User: How can a binder grip a site made mostly of beta strands, where charged side chains sit close to oily ones and to glycines with no side chain at all? The target is an outer membrane protein beta-barrel domain-containing protein from Cytophagales, and the binder is a nanobody.

Target: MKTNLFATALTLALLMGWAWAHAQVRLDLESGLVLGTNYNKVRIPNQGGTTFNLAEDLSVKPKVFYRIRLGYTIADRHTISALYAPLTVRYEGAFPQPVNYNNVVFPADRATTAYYTFNSYRLTYRYDFVRRERWRVGAGLTAKIRDANVRLVSENRDTGYDNVGFVPLLNVYAAYRPTEQWTILVEGDALGSRFGRAEDIFAGLAYQLSPAVGLKAGYRVVEGGADVDDVYNFTWINYASVGLLVNF

Starting nanobody: QLQLVETGGGLVKPGGSLRLSCVVSGFSIILSILAWVRQAPGKELEWVSSISALFGRAYYEDSVKGRFTISTDNAKNTLYLQMSSLKPEDTAVYYCARKGLGYLFINGKYDHWGQGTQVTVSS

Predicted structure:
Amino acid sequence: MKTNLFATALTLALLMGWAWAHAQVRLDLESGLVLGTNYNKVRIPNQGGTTFNLAEDLSVKPKVFYRIRLGYTIADRHTISALYAPLTVRYEGAFPQPVNYNNVVFPADRATTAYYTFNSYRLTYRYDFVRRERWRVGAGLTAKIRDANVRLVSENRDTGYDNVGFVPLLNVYAAYRPTEQWTILVEGDALGSRFGRAEDIFAGLAYQLSPAVGLKAGYRVVEGGADVDDVYNFTWINYASVGLLVNF
Amino acid sequence: QLQLVETGGGLVKPGGSLRLSCVVSGFSIILSILAWVRQAPGKELEWVSSISALFGRAYYEDSVKGRFTISTDNAKNTLYLQMSSLKPEDTAVYYCARKGLGYLFINGKYDHWGQGTQVTVSS
């Protein structure tokens, strides 16, 4: 059978033109407070390291966070977005016992600072398979670059363990609109396995100020970790979130 | 193919300084963790220092803190180790190594090594 390259090229061009005609851009600027960590459990190396919990053994310091997401929606169903979400949380205190971390022994009862870094850079595709008057529900896939580090500093001891990796995640989105101005929404990325889990979930409210501008407020959890041959680390971080939503 | 090439080793008197370089080719270092690892004669490999090329976070083995500085020039795809106040116990072959991206919940491993450069600290 003969392939018509002109008809194929014309078809692709018309589809791209139709997609551009229905595109919408949305900027989501989120900030707020890290309210604390339910736990931040660490054992590195997993064989021979000391297990400690930063949330119990040290004291978390206040942190203002921010996240920036830029989304591009095609045909009111397909959304491609990029997320920039840096975070470093600081803990201060003294361990009640000696801690072997990253093959360095940190003494008990000495002033110690811990820096927990979890920077997340994500690209997401979402398809909204429910579009009803009051409901929008979608699912998709996220590609994440994880830039994580746990660094301990005490006296002249300073060491950290870097973990930079690619993480595919499932994306979910559910929104209910009881009125034209108010939206109740849950959204985020998640994956679980026997080796570990990763969740970044927002739940809250949004209010439409104008056709172009909205506000959101809610609770975000970043939760997860790994238990693999060389690393044990599980963390639960609570966020009190507010955000500005701008549609173009 | 990724290659790492160390230069800058040599003979130096105690208290002296050297700067080691590691030029990486075949892959960008920007999403890598880079390290210097040394091996003294008859001894096992000893980790010296590591750095995240993108974020600049650096870590040092206790015996070299305050004397050694690790850095990168991402535009030149090059890793450096500035060594000062050198001691005879710093005598070793120095290797650069690269840890690539991990996948899912598994961290990357040091999967590429240079050939090494000899550093000798002697009176």
């Amino acid at each position: 059978m003969k392939t018509n390259l002109f008809a194929t090229a014309l078809t692709l061009a018309l589809l791209m033109g139709w997609a551009w005609a229905h595109a919408q851009v949305r900027l989501d600027l989120e900030s707020g407070l890290v309210l604390g960590t339910n736990y931040n459990k660490v054992r590195i190396p997993n064989q021979g390291g000391t297990t400690f919990n930063l949330a119990e053994d040290l004291s978390v310091k206040p942190k203002v966070f921010y996240r920036i997401r830029l989304g591009y929606t095609i045909a009111d169903r397909h959304t491609i977005s990029a997320l920039y979400a840096p975070l470093t949380v600081r803990y201060e205190g003294a361990f009640p016992q000696p801690v072997n971390y990253n093959n360095v022994v940190f003494p008990a009862d000495r002033a110690t600072t811990a820096y927990y870094t979890f920077n997340s850079y994500r690209l997401t595709y979402r398809y909204d398979f429910v579009r009803r008057e009051r409901w929008r529900v979608g699912a998709g896939l996220t590609a994440k670059i994880r830039d994580a580090n746990v660094r301990l500093v005490s006296e002249n001891r300073d060491t950290g363990y870097d973990n930079v990796g690619f993480v595919p995640l499932l994306n979910v989105y559910a929104a209910y609109r009881p009125t034209e101005q108010w939206t109740i929404l849950v959204e985020g990325d998640a994956l679980g396995s026997r080796f570990g889990r990763a969740e970044d979930i927002f739940a809250g409210l949004a209010y439409q100020l104008s056709p172009a501008v909205g506000l959101k407020a809610g609770y975000r959890v970043v939760e997860g970790g790994a238990d693999v041959d060389d690393v044990y680390n599980f963390t639960w971080i609570n966020y009190a979130s507010v955000g500005l939503l701008v549609n173009f | 193919q990724l290659q790492l090439v160390e230069t800058g080793g040599g003979l130096v008197k105690p208290g002296g300084s050297l700067r080691l370089s590691c030029v990486v080719s075949g892959f960008s270092i920007i999403l890598s963790i880079l390290a210097w690892v040394r091996q003294a004669p008859g001894k096992e490999l000893e980790w010296v220092s590591s750095i995240s090329a993108l974020f600049g976070r650096a870590y040092y083995e206790d015996s070299v803190k305050g004397r050694f500085t690790i850095s990168t020039d991402n535009a030149k795809n090059t890793l450096y180790l500035q060594m000062s106040s050198l001691k005879p116990e710093d005598t070793a072959v120095y290797y650069c190594a690269r840890k690539g991206l991990g996948y899912l919940f598994i961290n990357g491993k040091y999967d590429h090594w240079g050939q090494g450069t000899q550093v000798t600290v002697s009176s």

Model: It has to cover nonpolar surface while finding partners for the polar groups it takes away from water. All structures and outcomes here come from computational prediction, not measurement. Each variant is compared with the parent, the best design so far, and numbering is sequential along each chain rather than by an antibody scheme.

User: What happens with Y59→S and L101→S?

Model: The variant scores below the parent. In CDR2, Y59 hydrogen-bonds to target N149 and lies against R151, T159 and G160, while L101 in CDR3 covers target V164 and G165. Serine is probably too small for these jobs, though the variant cannot be placed reliably enough to tell.

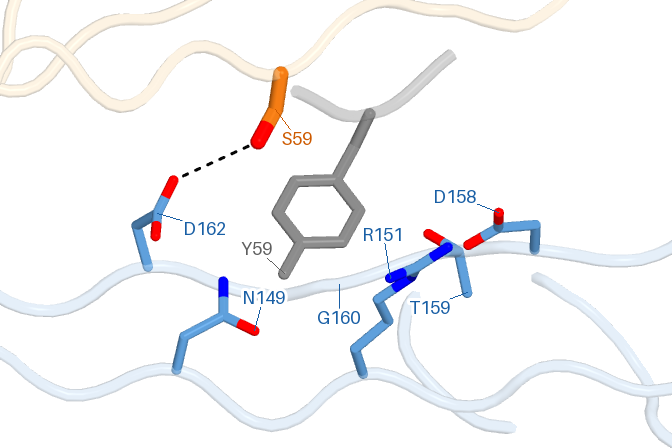
Y59→S near target N149, R151, T159 and G160, with the old side chain gray, the new one orange and target residues blue. Each close-up shows one of several predicted models, with close polar atoms joined by dashes; the text follows the consensus of the predictions, so the two can differ.

User: And F55→M with R57→G?

Model: This is a large predicted loss. In the parent's CDR2, F55 rests on target Y121 and D147, and R57 forms salt bridges with target D147 and D162. The variant's binding geometry is uncertain, but removing the positive charge facing those aspartates is a plausible cause.

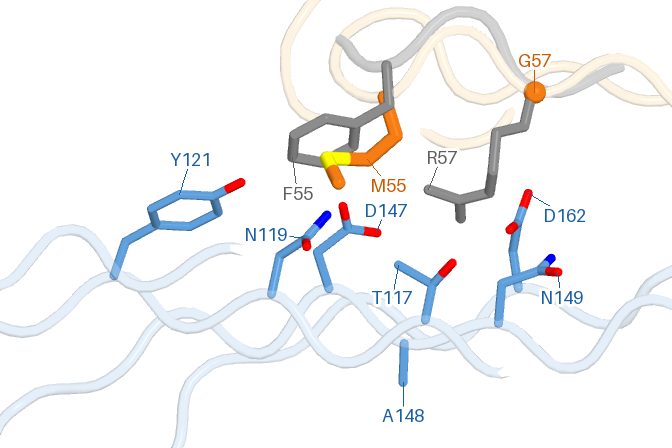
F55→M and R57→G, overlaid on the parent's pose, near target Y121, D147 and D162.

User: How about Y59→L and N107→S?

Model: Together they are predicted to be severely damaging. Leucine cannot supply Y59's hydrogen bond to target N149. Serine shortens N107, a CDR3 residue that hydrogen-bonds to target Y161 and the backbone of D162. With no dependable model of this complex, either edit could be responsible.

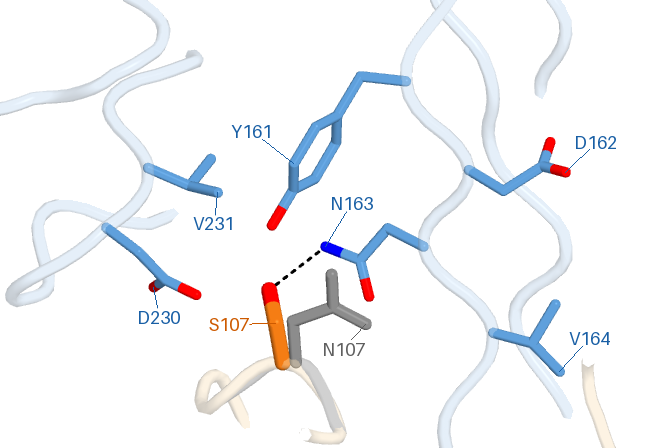
N107→S beside target Y161, D162 and N163.

User: What do Y103→W and N107→P do?

Model: They outperform the parent in silico, and both carry forward. In CDR3, W103 leans on target F166, where tyrosine touches both F166 and P168. P107 gives up asparagine's hydrogen bonds and sits against target N163 and V231, while binder K109 gains a salt bridge to target D230. Those hydrogen bonds therefore look dispensable. Proline may help by stiffening the loop, although its effect cannot be separated from tryptophan's.

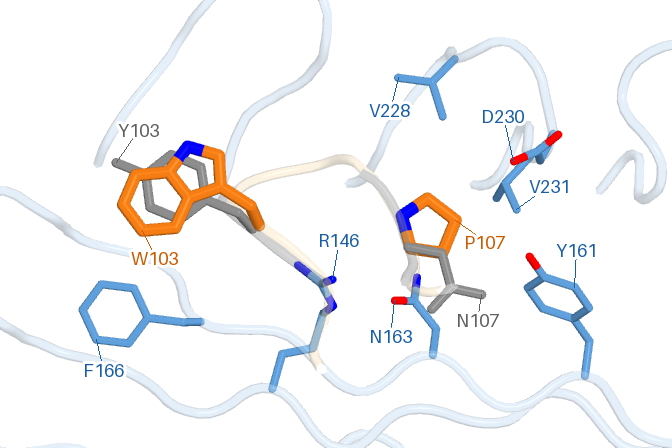
Y103→W and N107→P with target N163, F166, D230 and V231.

User: What about F105→W and I106→N?

Model: The pair is predicted to be neutral, so the parent stays. In CDR3, F105 contacts target F195, G196 and R197. Tryptophan also reaches V167, L191 and A198 and hydrogen-bonds to S193. Binder N106 settles against target V228, which isoleucine only grazes. The contacts do not explain why this broader footprint brings no gain.

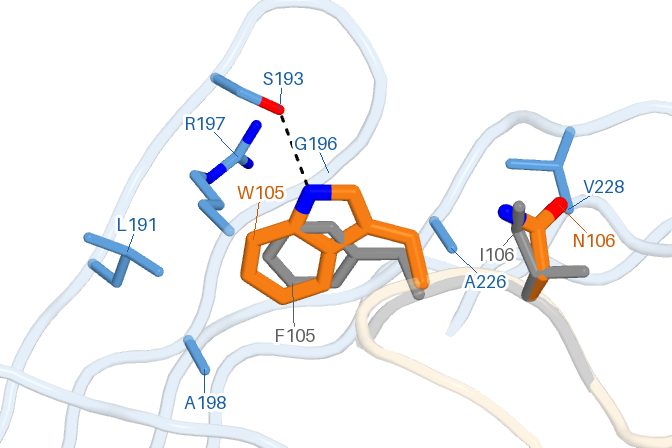
F105→W and I106→N among target L191, S193, R197 and V228.

User: How does S52→N with F55→P fare?

Model: It is a predicted gain and becomes the parent. In CDR2, S52 has no consistent partner, whereas the longer asparagine hydrogen-bonds to target D147. P55 loses the ring's contact with target Y121 and only brushes D147. Nearby, binder R57 gains packing against target N149, and binder Y59 shifts its packing from N149 to T159. The new hydrogen bond may outweigh the lost aromatic contact, or proline may reshape the loop favorably.

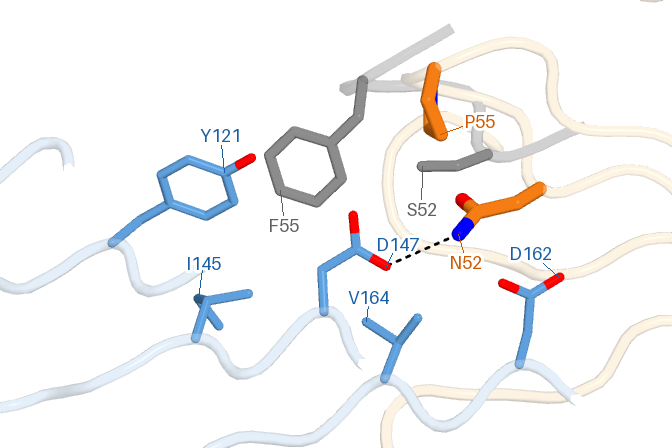
S52→N and F55→P near target Y121, D147 and D162.

User: And N52→H with Y59→F?

Model: That variant scores far below the parent. Phenylalanine keeps the ring at binder position 59 but lacks the hydroxyl for bonding to target N149, and histidine may fit target D147 less well than asparagine. Both explanations are tentative, since no trustworthy pose emerges.

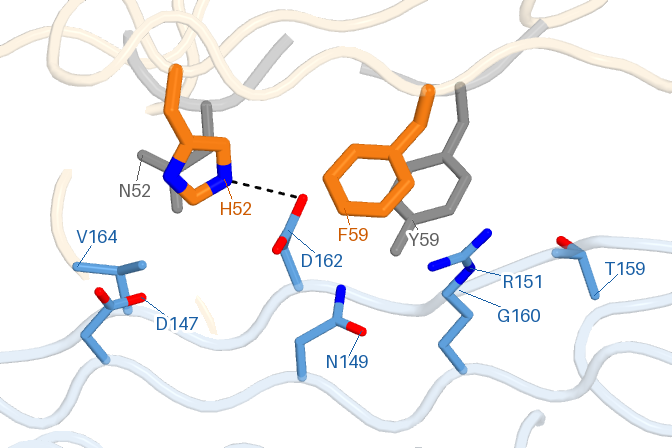
N52→H and Y59→F with target D147, N149, T159 and G160.

User: What comes of I33→S and R57→K?

Model: They are predicted to be strongly deleterious. K57 holds no steady contact, whereas arginine bridges target D147 and D162. In CDR1, S33 only skims target D162, against which isoleucine rests, and binder L101 also loses target I145. Lysine keeps the charge, so arginine's reach and flat, forked tip may matter, though the CDR1 edit could share the blame.

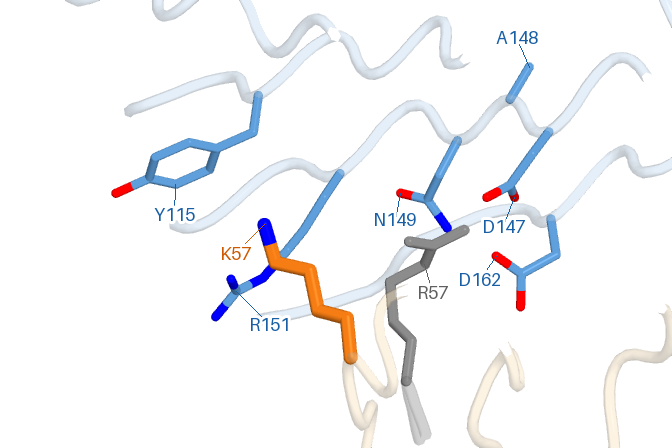
R57→K near target D147, N149 and D162.

User: What about G102→L and F105→V?

Model: The predicted loss is large. The parent's G102, in CDR3, makes backbone-to-backbone hydrogen bonds with target V164 and F166, much as neighboring strands pair. A leucine could crowd that pairing, while valine offers less surface to target L191 and F195. The variant's placement is too uncertain to confirm either idea.

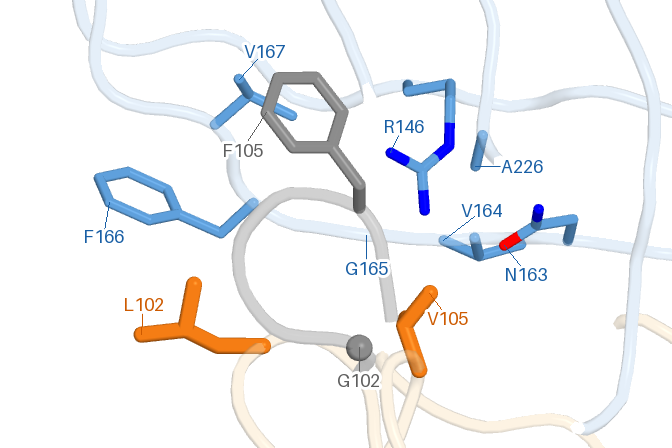
G102→L and F105→V, overlaid on the parent's pose, near target V164, G165 and F166.

User: And L101→P with F105→G?

Model: These are predicted to be tolerated, with no gain, and the parent is kept. P101 retains target G165 but loses I145 and V164. G105 gives up the ring's packing and makes a backbone hydrogen bond to target N163. Binder I106 picks up target F195 and V228, perhaps compensating. A large side chain at 105 is apparently not essential.

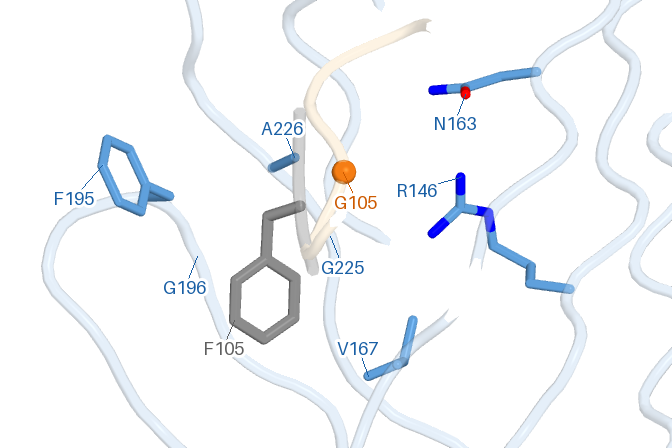
F105→G near target N163, F195 and G196.

User: How do P55→S and F105→Q compare?

Model: This variant scores above the parent and replaces it. S55, like proline, hardly touches target D147. Q105 hydrogen-bonds to target S193 while lying against F195, G196 and A226, suggesting that this patch suits a polar tip on a fairly long stem. Binder L54 also gains contact with target D147, and binder L104 and I106 with target F195, so the benefit may be spread across both loops.

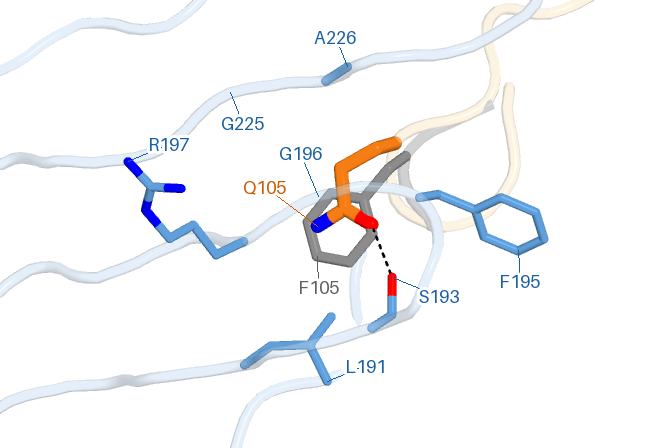
F105→Q among target S193, F195, G196 and A226.

User: What follows from Y59→S and Q105→N?

Model: The pair underperforms in silico. S59 loses tyrosine's hold on target N149, T159 and G160. The shorter amide at binder 105 leaves target S193 and bonds instead to R146 and the backbones of R197 and G225. Those new bonds seemingly do not cover the combined losses.

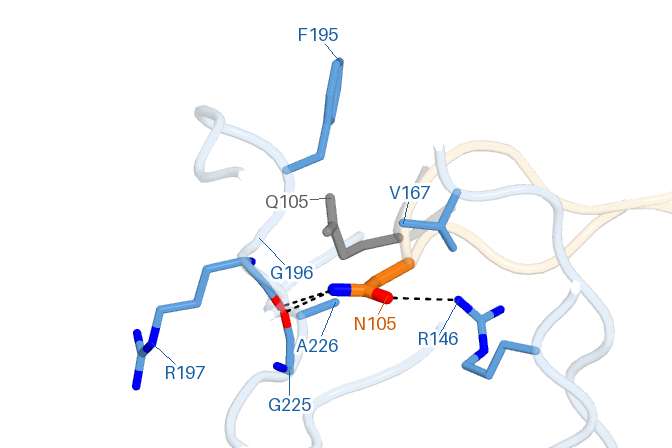
Q105→N beside target R146, R197 and G225.

User: And L101→W with L104→E?

Model: They are predicted to be very damaging. W101 keeps target I145 and V164 but loses G165. In CDR3, E104 preserves the backbone bonds to target R146 and F166 and adds a hydrogen bond to S193, yet loses leucine's packing on P168 and F195. Putting a charge on that oily surface is probably costly. Binder N52 also lets go of target D162.

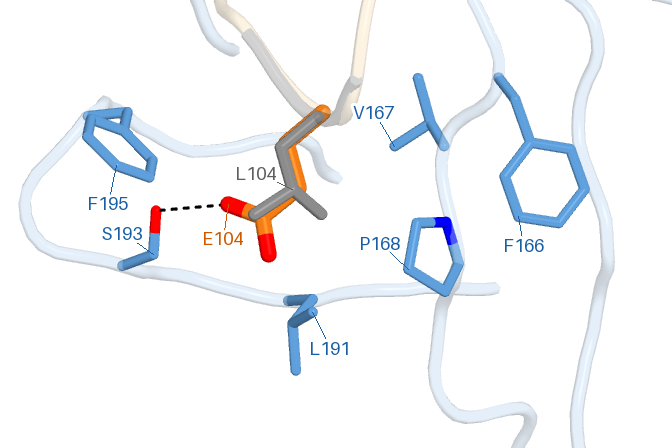
L104→E near target F166, P168, S193 and F195.

User: What do L31→V and Q105→Y give?

Model: A predicted loss. In CDR1, the shorter V31 no longer reaches target I145. Y105 spreads over more of the target and bonds to the backbones of L191 and A198, but the S193 bond disappears, as does binder L104's contact with target F195. Other rings fit at 105, so bulk alone is a doubtful explanation.

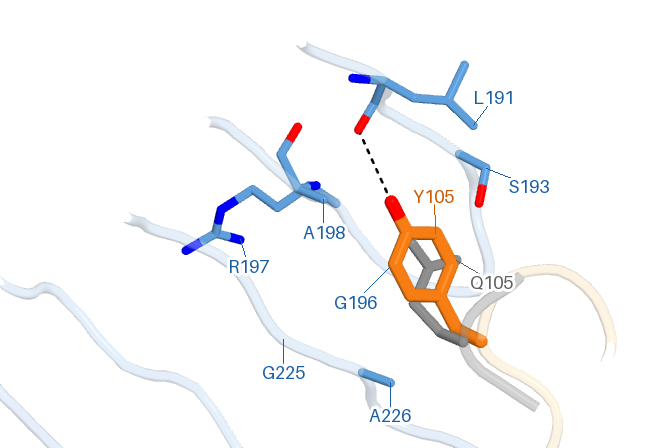
Q105→Y among target L191, S193 and A198.

User: How about N52→R and P107→Y?

Model: The variant underperforms badly in silico. R52 forms a salt bridge with target D147, but asparagine's bond to D162 goes, and binder R57 loses its own bridge to D147. The arginines may be competing for that aspartate. Y107 trades target V228 for Y161 and removes proline's backbone constraint, which could also contribute.

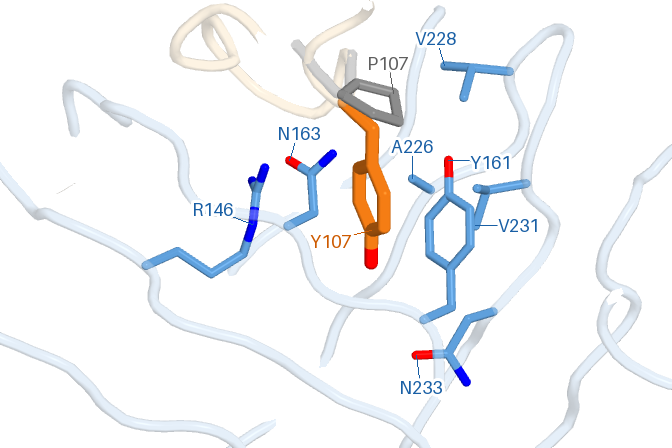
P107→Y near target Y161, N163, V228 and V231.

User: What happens with I33→N and R57→H?

Model: This combination is predicted to be deleterious. Histidine, shorter than arginine and mostly uncharged, makes no salt bridge to target D147 or D162 and only grazes T117 and N149. N33 barely reaches target D162 and V164, which isoleucine covers. Both edits seem to loosen the hold on the same acidic patch.

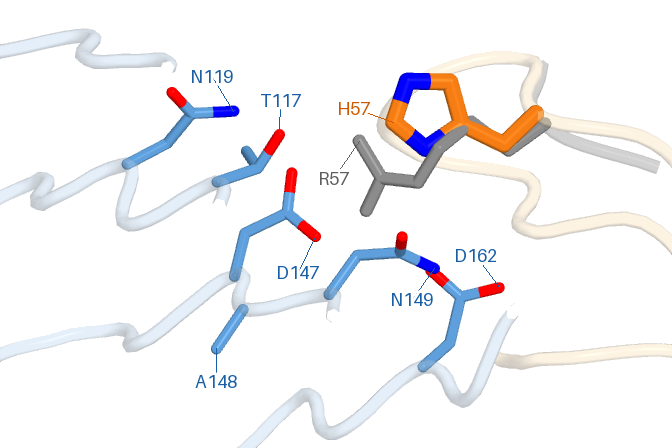
R57→H with target T117, D147, N149 and D162.

User: And Y59→H with Q105→E?

Model: It scores below the parent. H59 keeps target G160 and bonds to D162, but loses N149 and T159. E105 retains glutamine's packing and exchanges the bond to target S193 for a salt bridge with R146. That ion pair may not repay the cost of stripping water from glutamate, or the missing tyrosine may dominate.

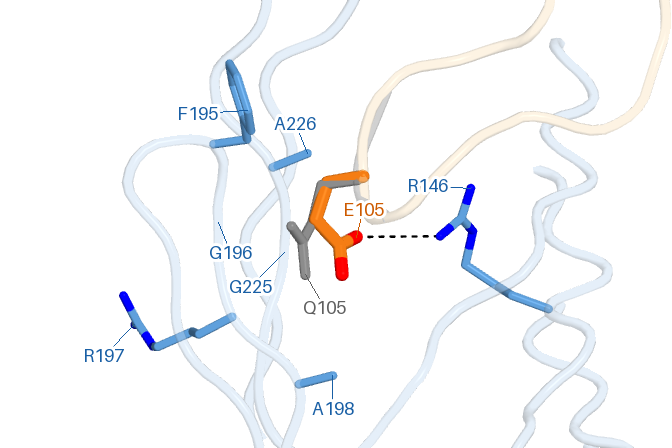
Q105→E beside target R146, F195, G196 and A226.

User: Which design is best overall, and what does this target want?

Model: The current parent, which scores far above the start and has a confidently predicted interface. It carries S52→N, F55→S (by way of proline), Y103→W, F105→Q and N107→P.

Its sequence: QLQLVETGGGLVKPGGSLRLSCVVSGFSIILSILAWVRQAPGKELEWVSSINALSGRAYYEDSVKGRFTISTDNAKNTLYLQMSSLKPEDTAVYYCARKGLGWLQIPGKYDHWGQGTQVTVSS

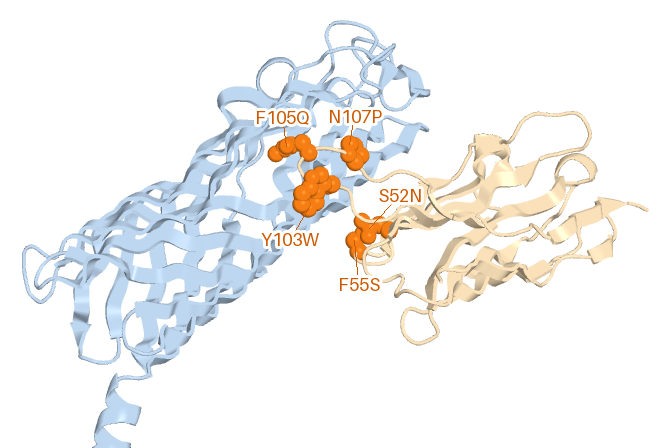
The whole final complex, target pale blue and binder pale orange, with side chains that differ from the start as orange spheres.

Because the edits come in pairs, preferences at single positions are inferences. In CDR2, the predictions favor a neutral amide at 52 and arginine at 57, both facing target D147 and D162, plus tyrosine at 59 bonding to target N149. Position 55 needs no ring. In CDR1, they favor aliphatic side chains at 31 and 33, covering target I145, D162 and V164.

In CDR3, they favor backbone pairing through G102 and L104 with target V164 and F166, surrounded by nonpolar packing from binder L101, W103, L104 and P107. Position 105 accepts varied sizes, with glutamine reaching target S193 in the best design.

The predictions disfavor variants that replace binder R57 or Y59, even conservatively, or that put bulk at 102, an acid at 104, or histidine or arginine at 52. An added hydrogen bond or salt bridge is no assurance of a predicted gain, especially when it displaces an existing contact.